# Replacing residues in a minibinder against a RelE/ParE toxin

The target is a bacterial type II toxin-antitoxin system RelE/ParE family toxin.

Target sequence: MVRISYHARTDIVDILRYTEVKFGAAARGRYQDLLQAAFRAIACEPGRVGSAARDELSPGLRSLHLFFCRLEVTSQRVVRPRHIVFYRAAAGEVIEIVRILHDVMEVSSHLEHLHQ

Starting binder: QEQADFDTEEQREFDRRMLKFMSKVFPGKSPSQAESLYYFLLPDFAVKMYLENGDKKLSSEERLAGMQKFVREYKAKQ

This is the structural model for those sequences.
Amino acid sequence: MVRISYHARTDIVDILRYTEVKFGAAARGRYQDLLQAAFRAIACEPGRVGSAARDELSPGLRSLHLFFCRLEVTSQRVVRPRHIVFYRAAAGEVIEIVRILHDVMEVSSHLEHLHQ
Amino acid sequence: QEQADFDTEEQREFDRRMLKFMSKVFPGKSPSQAESLYYFLLPDFAVKMYLENGDKKLSSEERLAGMQKFVREYKAKQ
């Protein structure tokens, strides 16, 4: 259902490392659960509420702020998620997670990879 | 009870100022509705800033003013 691109895997590692360093292991675990819930939600409904087409960056690209997935977590919630998931449909019923970028700090410096 | 805090104080202050602004611009929306709209528009604003500025670093006040302008323009089209 979901494939995580090479760049998105790096994004996840960096996000979880940063979260653990700054906010502790419990916070990292909550953010990890949020990311997993978001990927399942995107796979189930790629055009879900809160998502938007990003064809201006790359044909077929979509974005979803993690805020819109905060209630999908079955355990502890992340109160103020800070990242945007960029994704697209791939062959078959696979959704590719392309990037996961911080909503204030990373979008301007990392989106150039989406043009390739 | 510990809340999951994943923000710096600067990021929390940015959100606080923007959510207050959203409530002012959209007085007919509940606080929850205004918050959802804010997070819906954030990716639009981030992408717009990328396309207009590239990787130019903006100050917190520049980002705030830009987001407020973006929200006003969005409302004007409604």

All structures and binding outcomes here are computed predictions, not measurements.

## Mutant 1

What do the binder replacements V47L and G54L do?

Prediction: The mutant ranks far worse, so the starting binder remains the running best. Binder residue 47 keeps target R54 and L57 but trades E56 for F86, while loop residue 54 loses a faint touch with target S108. Crowding or reduced loop flexibility could be responsible.

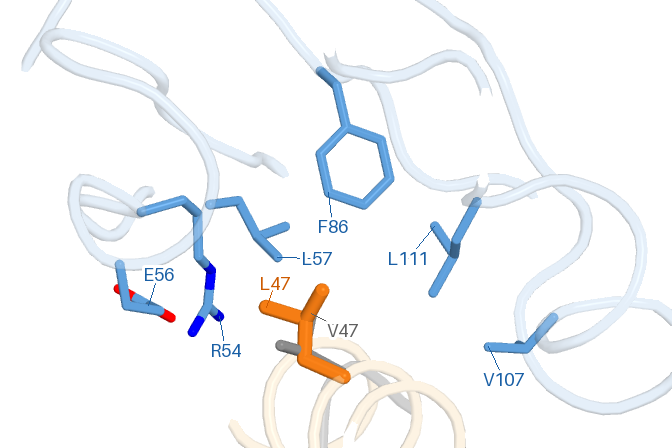
V47L near target R54, E56, L57 and F86, with the old side chain gray, the new one orange and target residues blue. The close-ups each come from a single predicted structure, whose polar contacts are dashed; some don't hold up in repeat predictions, and the text doesn't count them.

## Mutant 2

How does the binder respond to F6N, Q11E and R16K?

Prediction: Predicted affinity increases, making this the running best. Binder E11 keeps the hydrogen bond to target H102 and now also rests against it, plausibly because a carboxylate suits histidine. The smaller N6 retains target Y31 and V78 but releases T19 and A27, and residue 16 makes no lasting contact either way. No replacement can be credited alone.

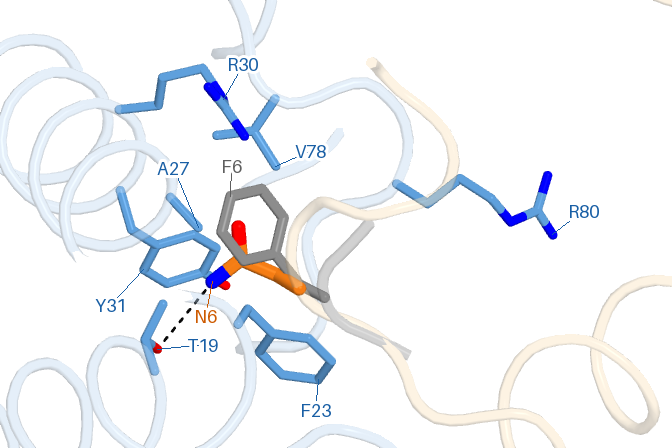
F6N near target T19, A27, Y31 and V78.

## Mutant 3

What follows from D7E and M49R?

Prediction: The modelled interaction gets much weaker. Binder residue 7 still lies against target R82, but its salt bridge to target R80 becomes simple packing. The new R49 only grazes target V104 and V107. The lost charge pair may contribute.

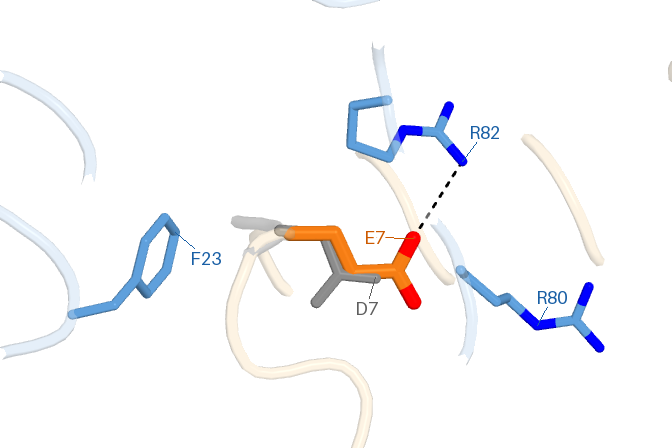
D7E near target F23, R80 and R82.

## Mutant 4

How do N6M, E11D and R63V fare?

Prediction: They are expected to reduce affinity sharply. Binder M6 meets target T19, Y31 and R82, the shorter D11 leaves target H102 for R82, and V63 only brushes target V104, where arginine packed. Aspartate may lack the reach to bond with the histidine.

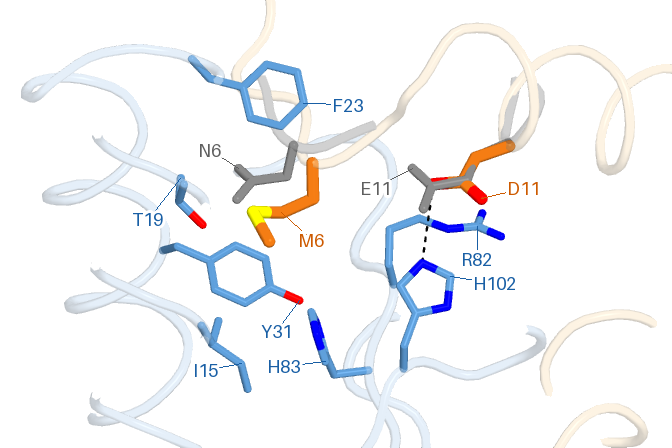
N6M and E11D near target T19, Y31, R82 and H102.

## Mutant 5

What happens with D44A and M49R in the second helix?

Prediction: The mutant ranks better and becomes the running best. Binder residue 44 gives up its salt bridge to target R54, R49 has no steady partner, and binder F40 gains target A52. Alanine may let the helix settle differently, though its effect is not isolated.

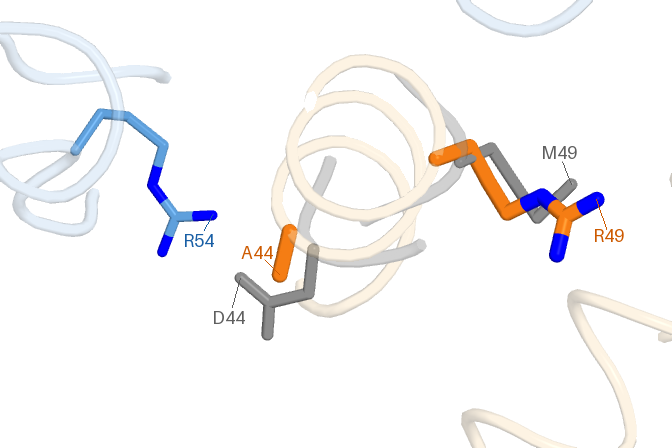
D44A and M49R with target R54.

## Mutant 6

Do Q1N and S36A alter the interaction?

Prediction: Predicted affinity decreases steeply. Binder residue 1 has no stable contact in either form, and residue 36 loses only light touches with target F67 and F68. These contacts do not explain so large a drop.

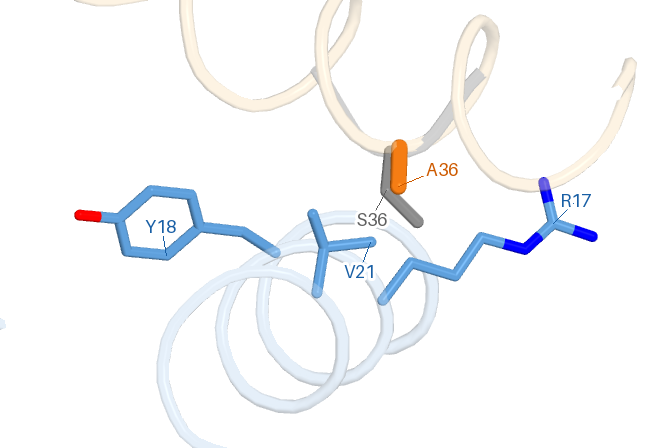
S36A with target R17, Y18 and V21, the old binder overlaid on the new pose.

## Mutant 7

What comes of D7E, Y50L and Y74W?

Prediction: The ranking is about level, and the running best stays. Binder Y50 lay against target L57, S108, L111, E112 and H115, whereas leucine merely skims target L101. Binder E7 gains a salt bridge to target R82, perhaps compensating, while residue 74 stays out of the interface.

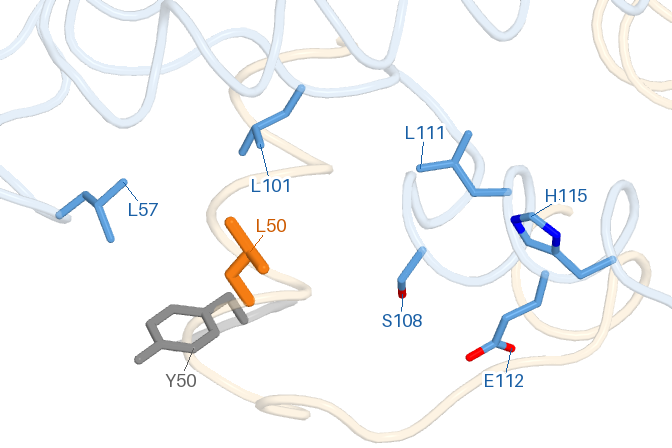
Y50L near target L57, L101, S108, L111, E112 and H115.

## Mutant 8

What if Q1N is paired with P31D?

Prediction: Predicted affinity is essentially unchanged, and neither replacement is kept. Neither binder position engages the target steadily, before or after. Tolerance of Q1N here hints that S36A was the costly part of mutant 6.

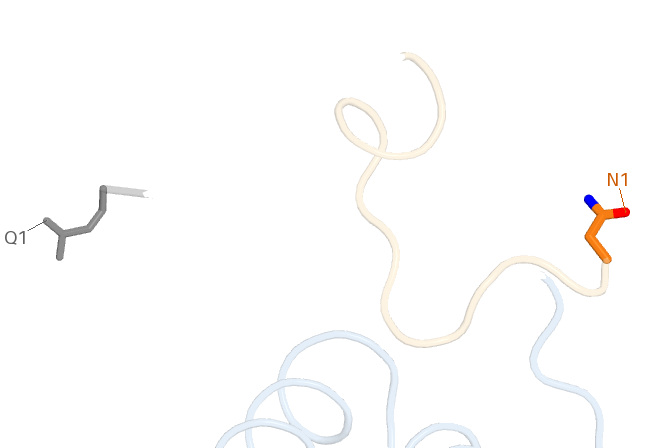
Q1N, the old binder overlaid on the new pose, with no target residue near enough to draw.

## Mutant 9

Where do A44Q, Y50Q and L51Y leave the binder?

Prediction: It is far inferior by the score. Binder Q50 meets target E106 and S108 but loses the ring's contacts with L57 and L111. Binder Y51 sits more loosely on target E56 than leucine did, and residue 44 still just grazes target R54. Lost nonpolar packing may contribute, although mutant 7 managed without the ring.

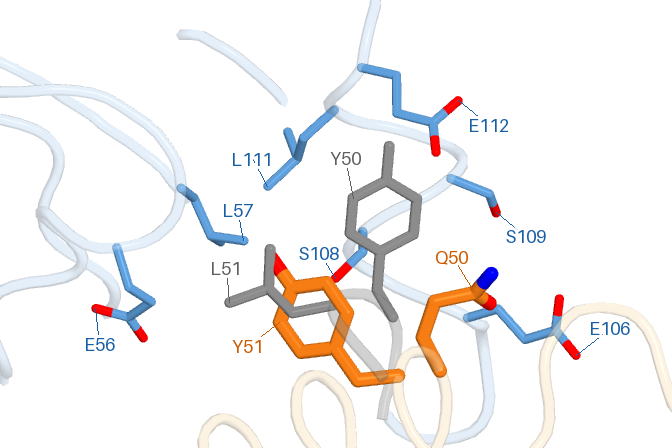
Y50Q and L51Y near target E56, L57, E106, S108 and L111.

## Mutant 10

What does D7E do alongside S32E?

Prediction: The modelled interaction is about as strong as before, so the running best stands. Binder E7 reaches target R80 and forms a salt bridge with R82, where D7 had no lasting contact. Binder residue 32 remains unengaged. The added charge pair brings no evident net gain.

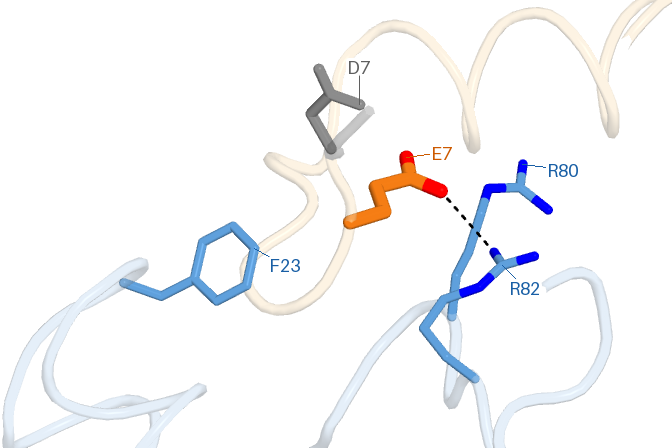
D7E near target R80 and R82, the old binder overlaid on the new pose.

## Mutant 11

What is the effect of L42R and A46R?

Prediction: The mutant ranks far worse and cannot be placed reliably on the target. Binder L42 rested on target H65 and D103, and A46 lightly touched target V107 and L111. Long, charged side chains probably fit this partly nonpolar surface poorly.

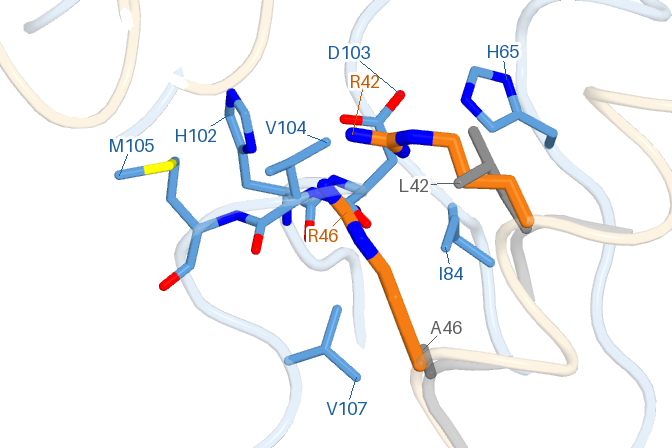
L42R and A46R near target H65, D103 and V107, the mutant overlaid on the earlier pose.

## Mutant 12

How do F14V and V47R play out?

Prediction: A large decrease in predicted affinity comes with a shifted pose. Binder residue 14 loses target V104. Where V47 packed against target E56, L57 and F86, arginine only brushes L57 and E106. Binder E11 also loses target H102, suggesting that the nonpolar contacts help position the whole binder.

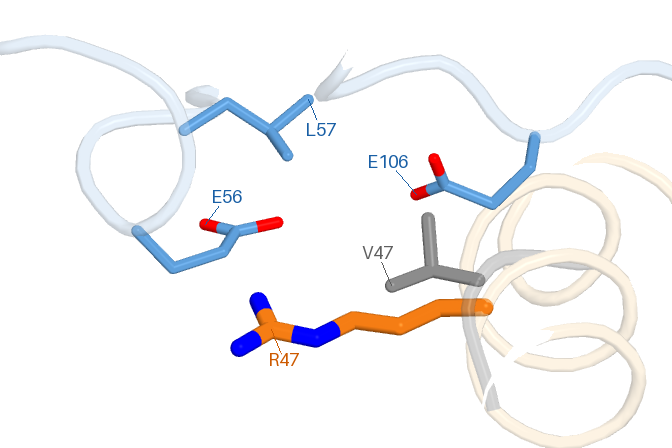
V47R near target E56, L57 and E106, the old binder overlaid on the new pose.

## Mutant 13

What about F14S with A44G?

Prediction: The modelled interaction gets weaker, and the binder shifts. Residue 14 again loses target V104, while G44 grazes target R54 as alanine did. The bonds from binder E11 and D15 to target H102 and R82 disappear. The phenylalanine may brace the first helix, though glycine could also loosen the second.

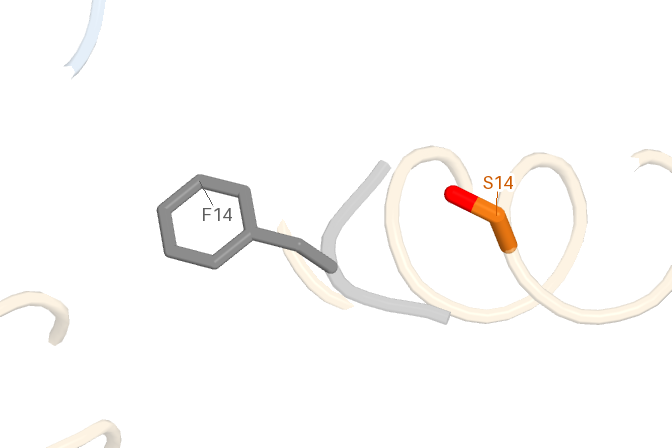
F14S, the old binder overlaid on the new pose, with no target residue near enough to draw.

## Mutant 14

How do S36R, V47N and R63I compare with the running best?

Prediction: The combination is inferior by the score. Binder R36 settles on target F68, and residue 63 moves from target M105 to V104. Binder N47 hydrogen-bonds to target E56 but loses F86, and binder Y50 loses target L57. The new bond may not repay the lost packing.

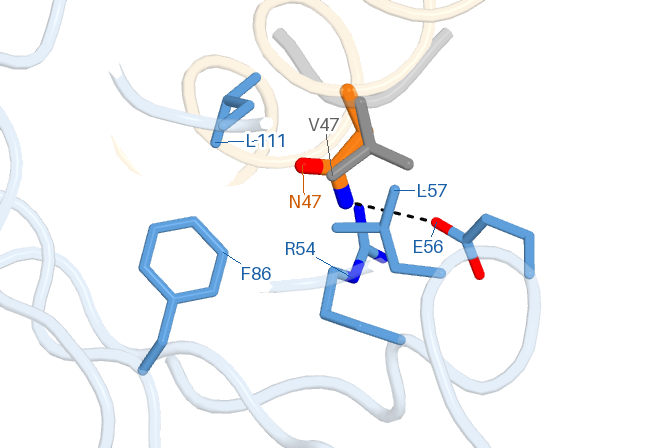
V47N near target E56, L57 and F86.

## Mutant 15

What results from L19E, P43S and G54Y?

Prediction: Together they are expected to reduce affinity. Binder S43 keeps proline's contact with target I84, while E19 and Y54 find no steady partner. Binder F40 and L42 lose target F68 and H65 respectively, so the second helix may sit less snugly.

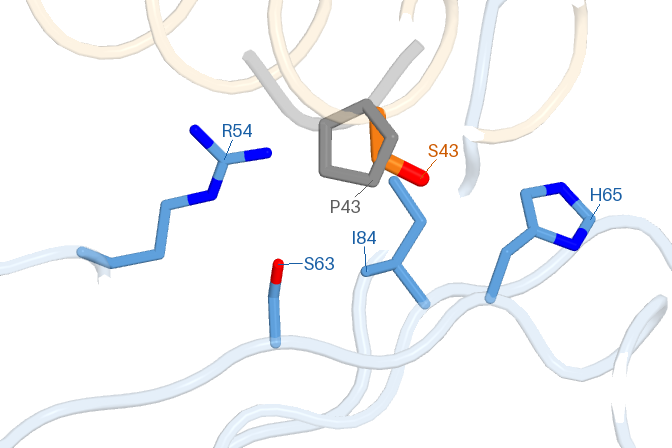
P43S near target R54, S63, H65 and I84.

## Mutant 16

What changes with Y39F, V47T and L51K?

Prediction: Predicted affinity decreases. Binder F39 preserves the contacts with target H65, F67 and F68, and K51 still meets target E56. The more polar T47 keeps target L57 but loses E56 and F86, making it a plausible contributor.

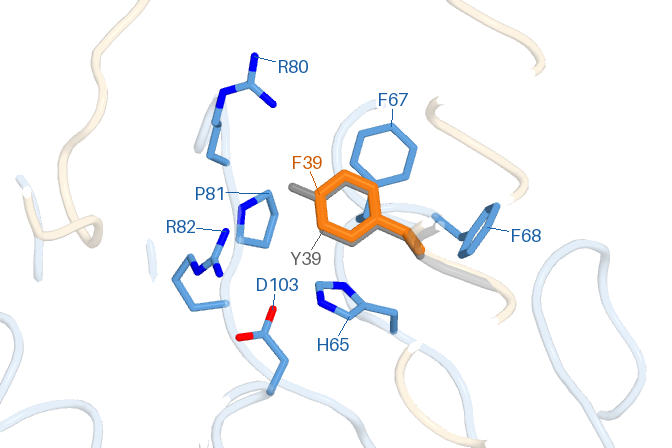
Y39F near target H65, F67 and F68.

## Mutant 17

How does the binder fare with E11L, E35R and A46L?

Prediction: It ranks much worse, with no dependable pose. Leucine cannot reproduce binder E11's hydrogen bond to target H102. E35R reverses a charge beside target F67, and A46L adds bulk by target V107 and L111. Any of these could matter.

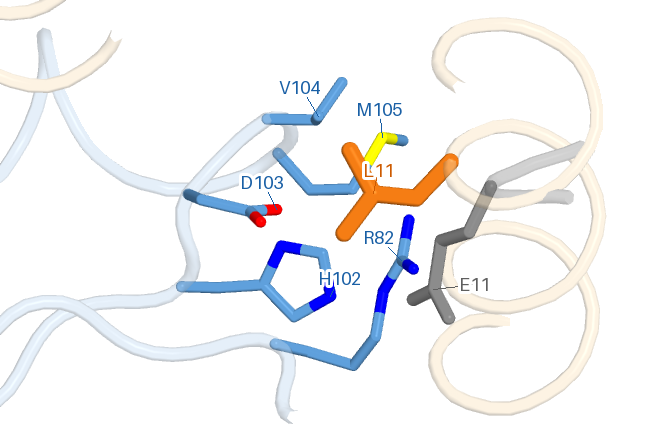
E11L near target R82 and H102, the mutant overlaid on the earlier pose.

## Mutant 18

What do D15Q and S36Y bring?

Prediction: Expected affinity falls greatly, and the binder's placement becomes uncertain. D15Q removes the charge that paired with target R82, while S36Y puts a large ring where serine skimmed target F67 and F68. Charge loss and poor fit are both possible causes.

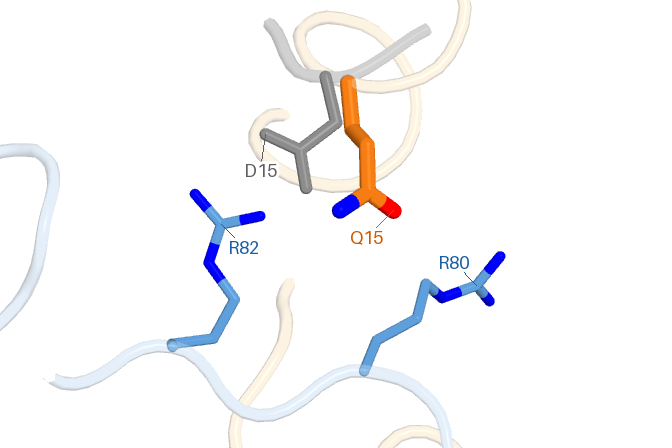
D15Q with target R80 and R82.

## Mutant 19

What happens with E35M, A46M and L51H?

Prediction: The mutant is far inferior by the score and lacks a trustworthy pose. Binder E35 had rested on target F67, L51 on target E56, and A46 lightly on target V107 and L111. As in mutants 11 and 17, residue 46 grows, suggesting limited room there.

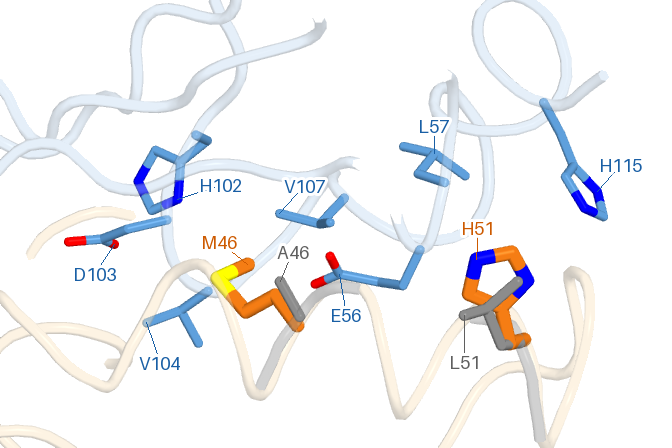
A46M and L51H near target E56, L57 and V107, the mutant overlaid on the earlier pose.

## What does this target want from a binder?

The overall best is mutant 5, which carries F6N, Q11E, R16K, D44A and M49R. It ranks far better than the start, and its interface is confidently predicted.

Final binder: QEQADNDTEEEREFDKRMLKFMSKVFPGKSPSQAESLYYFLLPAFAVKRYLENGDKKLSSEERLAGMQKFVREYKAKQ

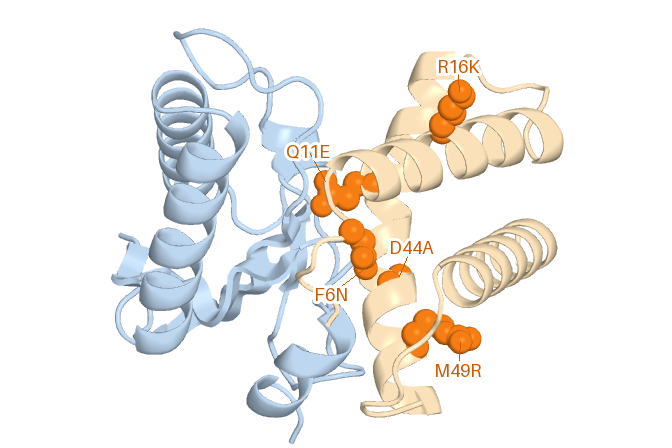
The final complex, with the target pale blue, the binder pale orange and side chains that differ from the start as orange spheres.

The predictions favor a largely nonpolar face on the binder's second helix. Aromatic Y39 and F40 cover the patch around target F67 and F68, L42 meets target H65, and P43 meets target I84. Compact V47 fits against target L57 and F86, and Y50 spreads across target L57 and L111, though leucine is tolerated there in one combination. On the first helix, they favor acidic E11 and D15 facing target H102 and R82, with aromatic F14 on target V104.

Because the replacements come in groups, the cautions are inferences. The predictions argue against enlarging binder A46, shrinking F14, disturbing E11 or D15, and making V47 larger or polar. Every mutant that replaces S36 also ranks worse. Overall, they favor preserving this packing over simply adding salt bridges.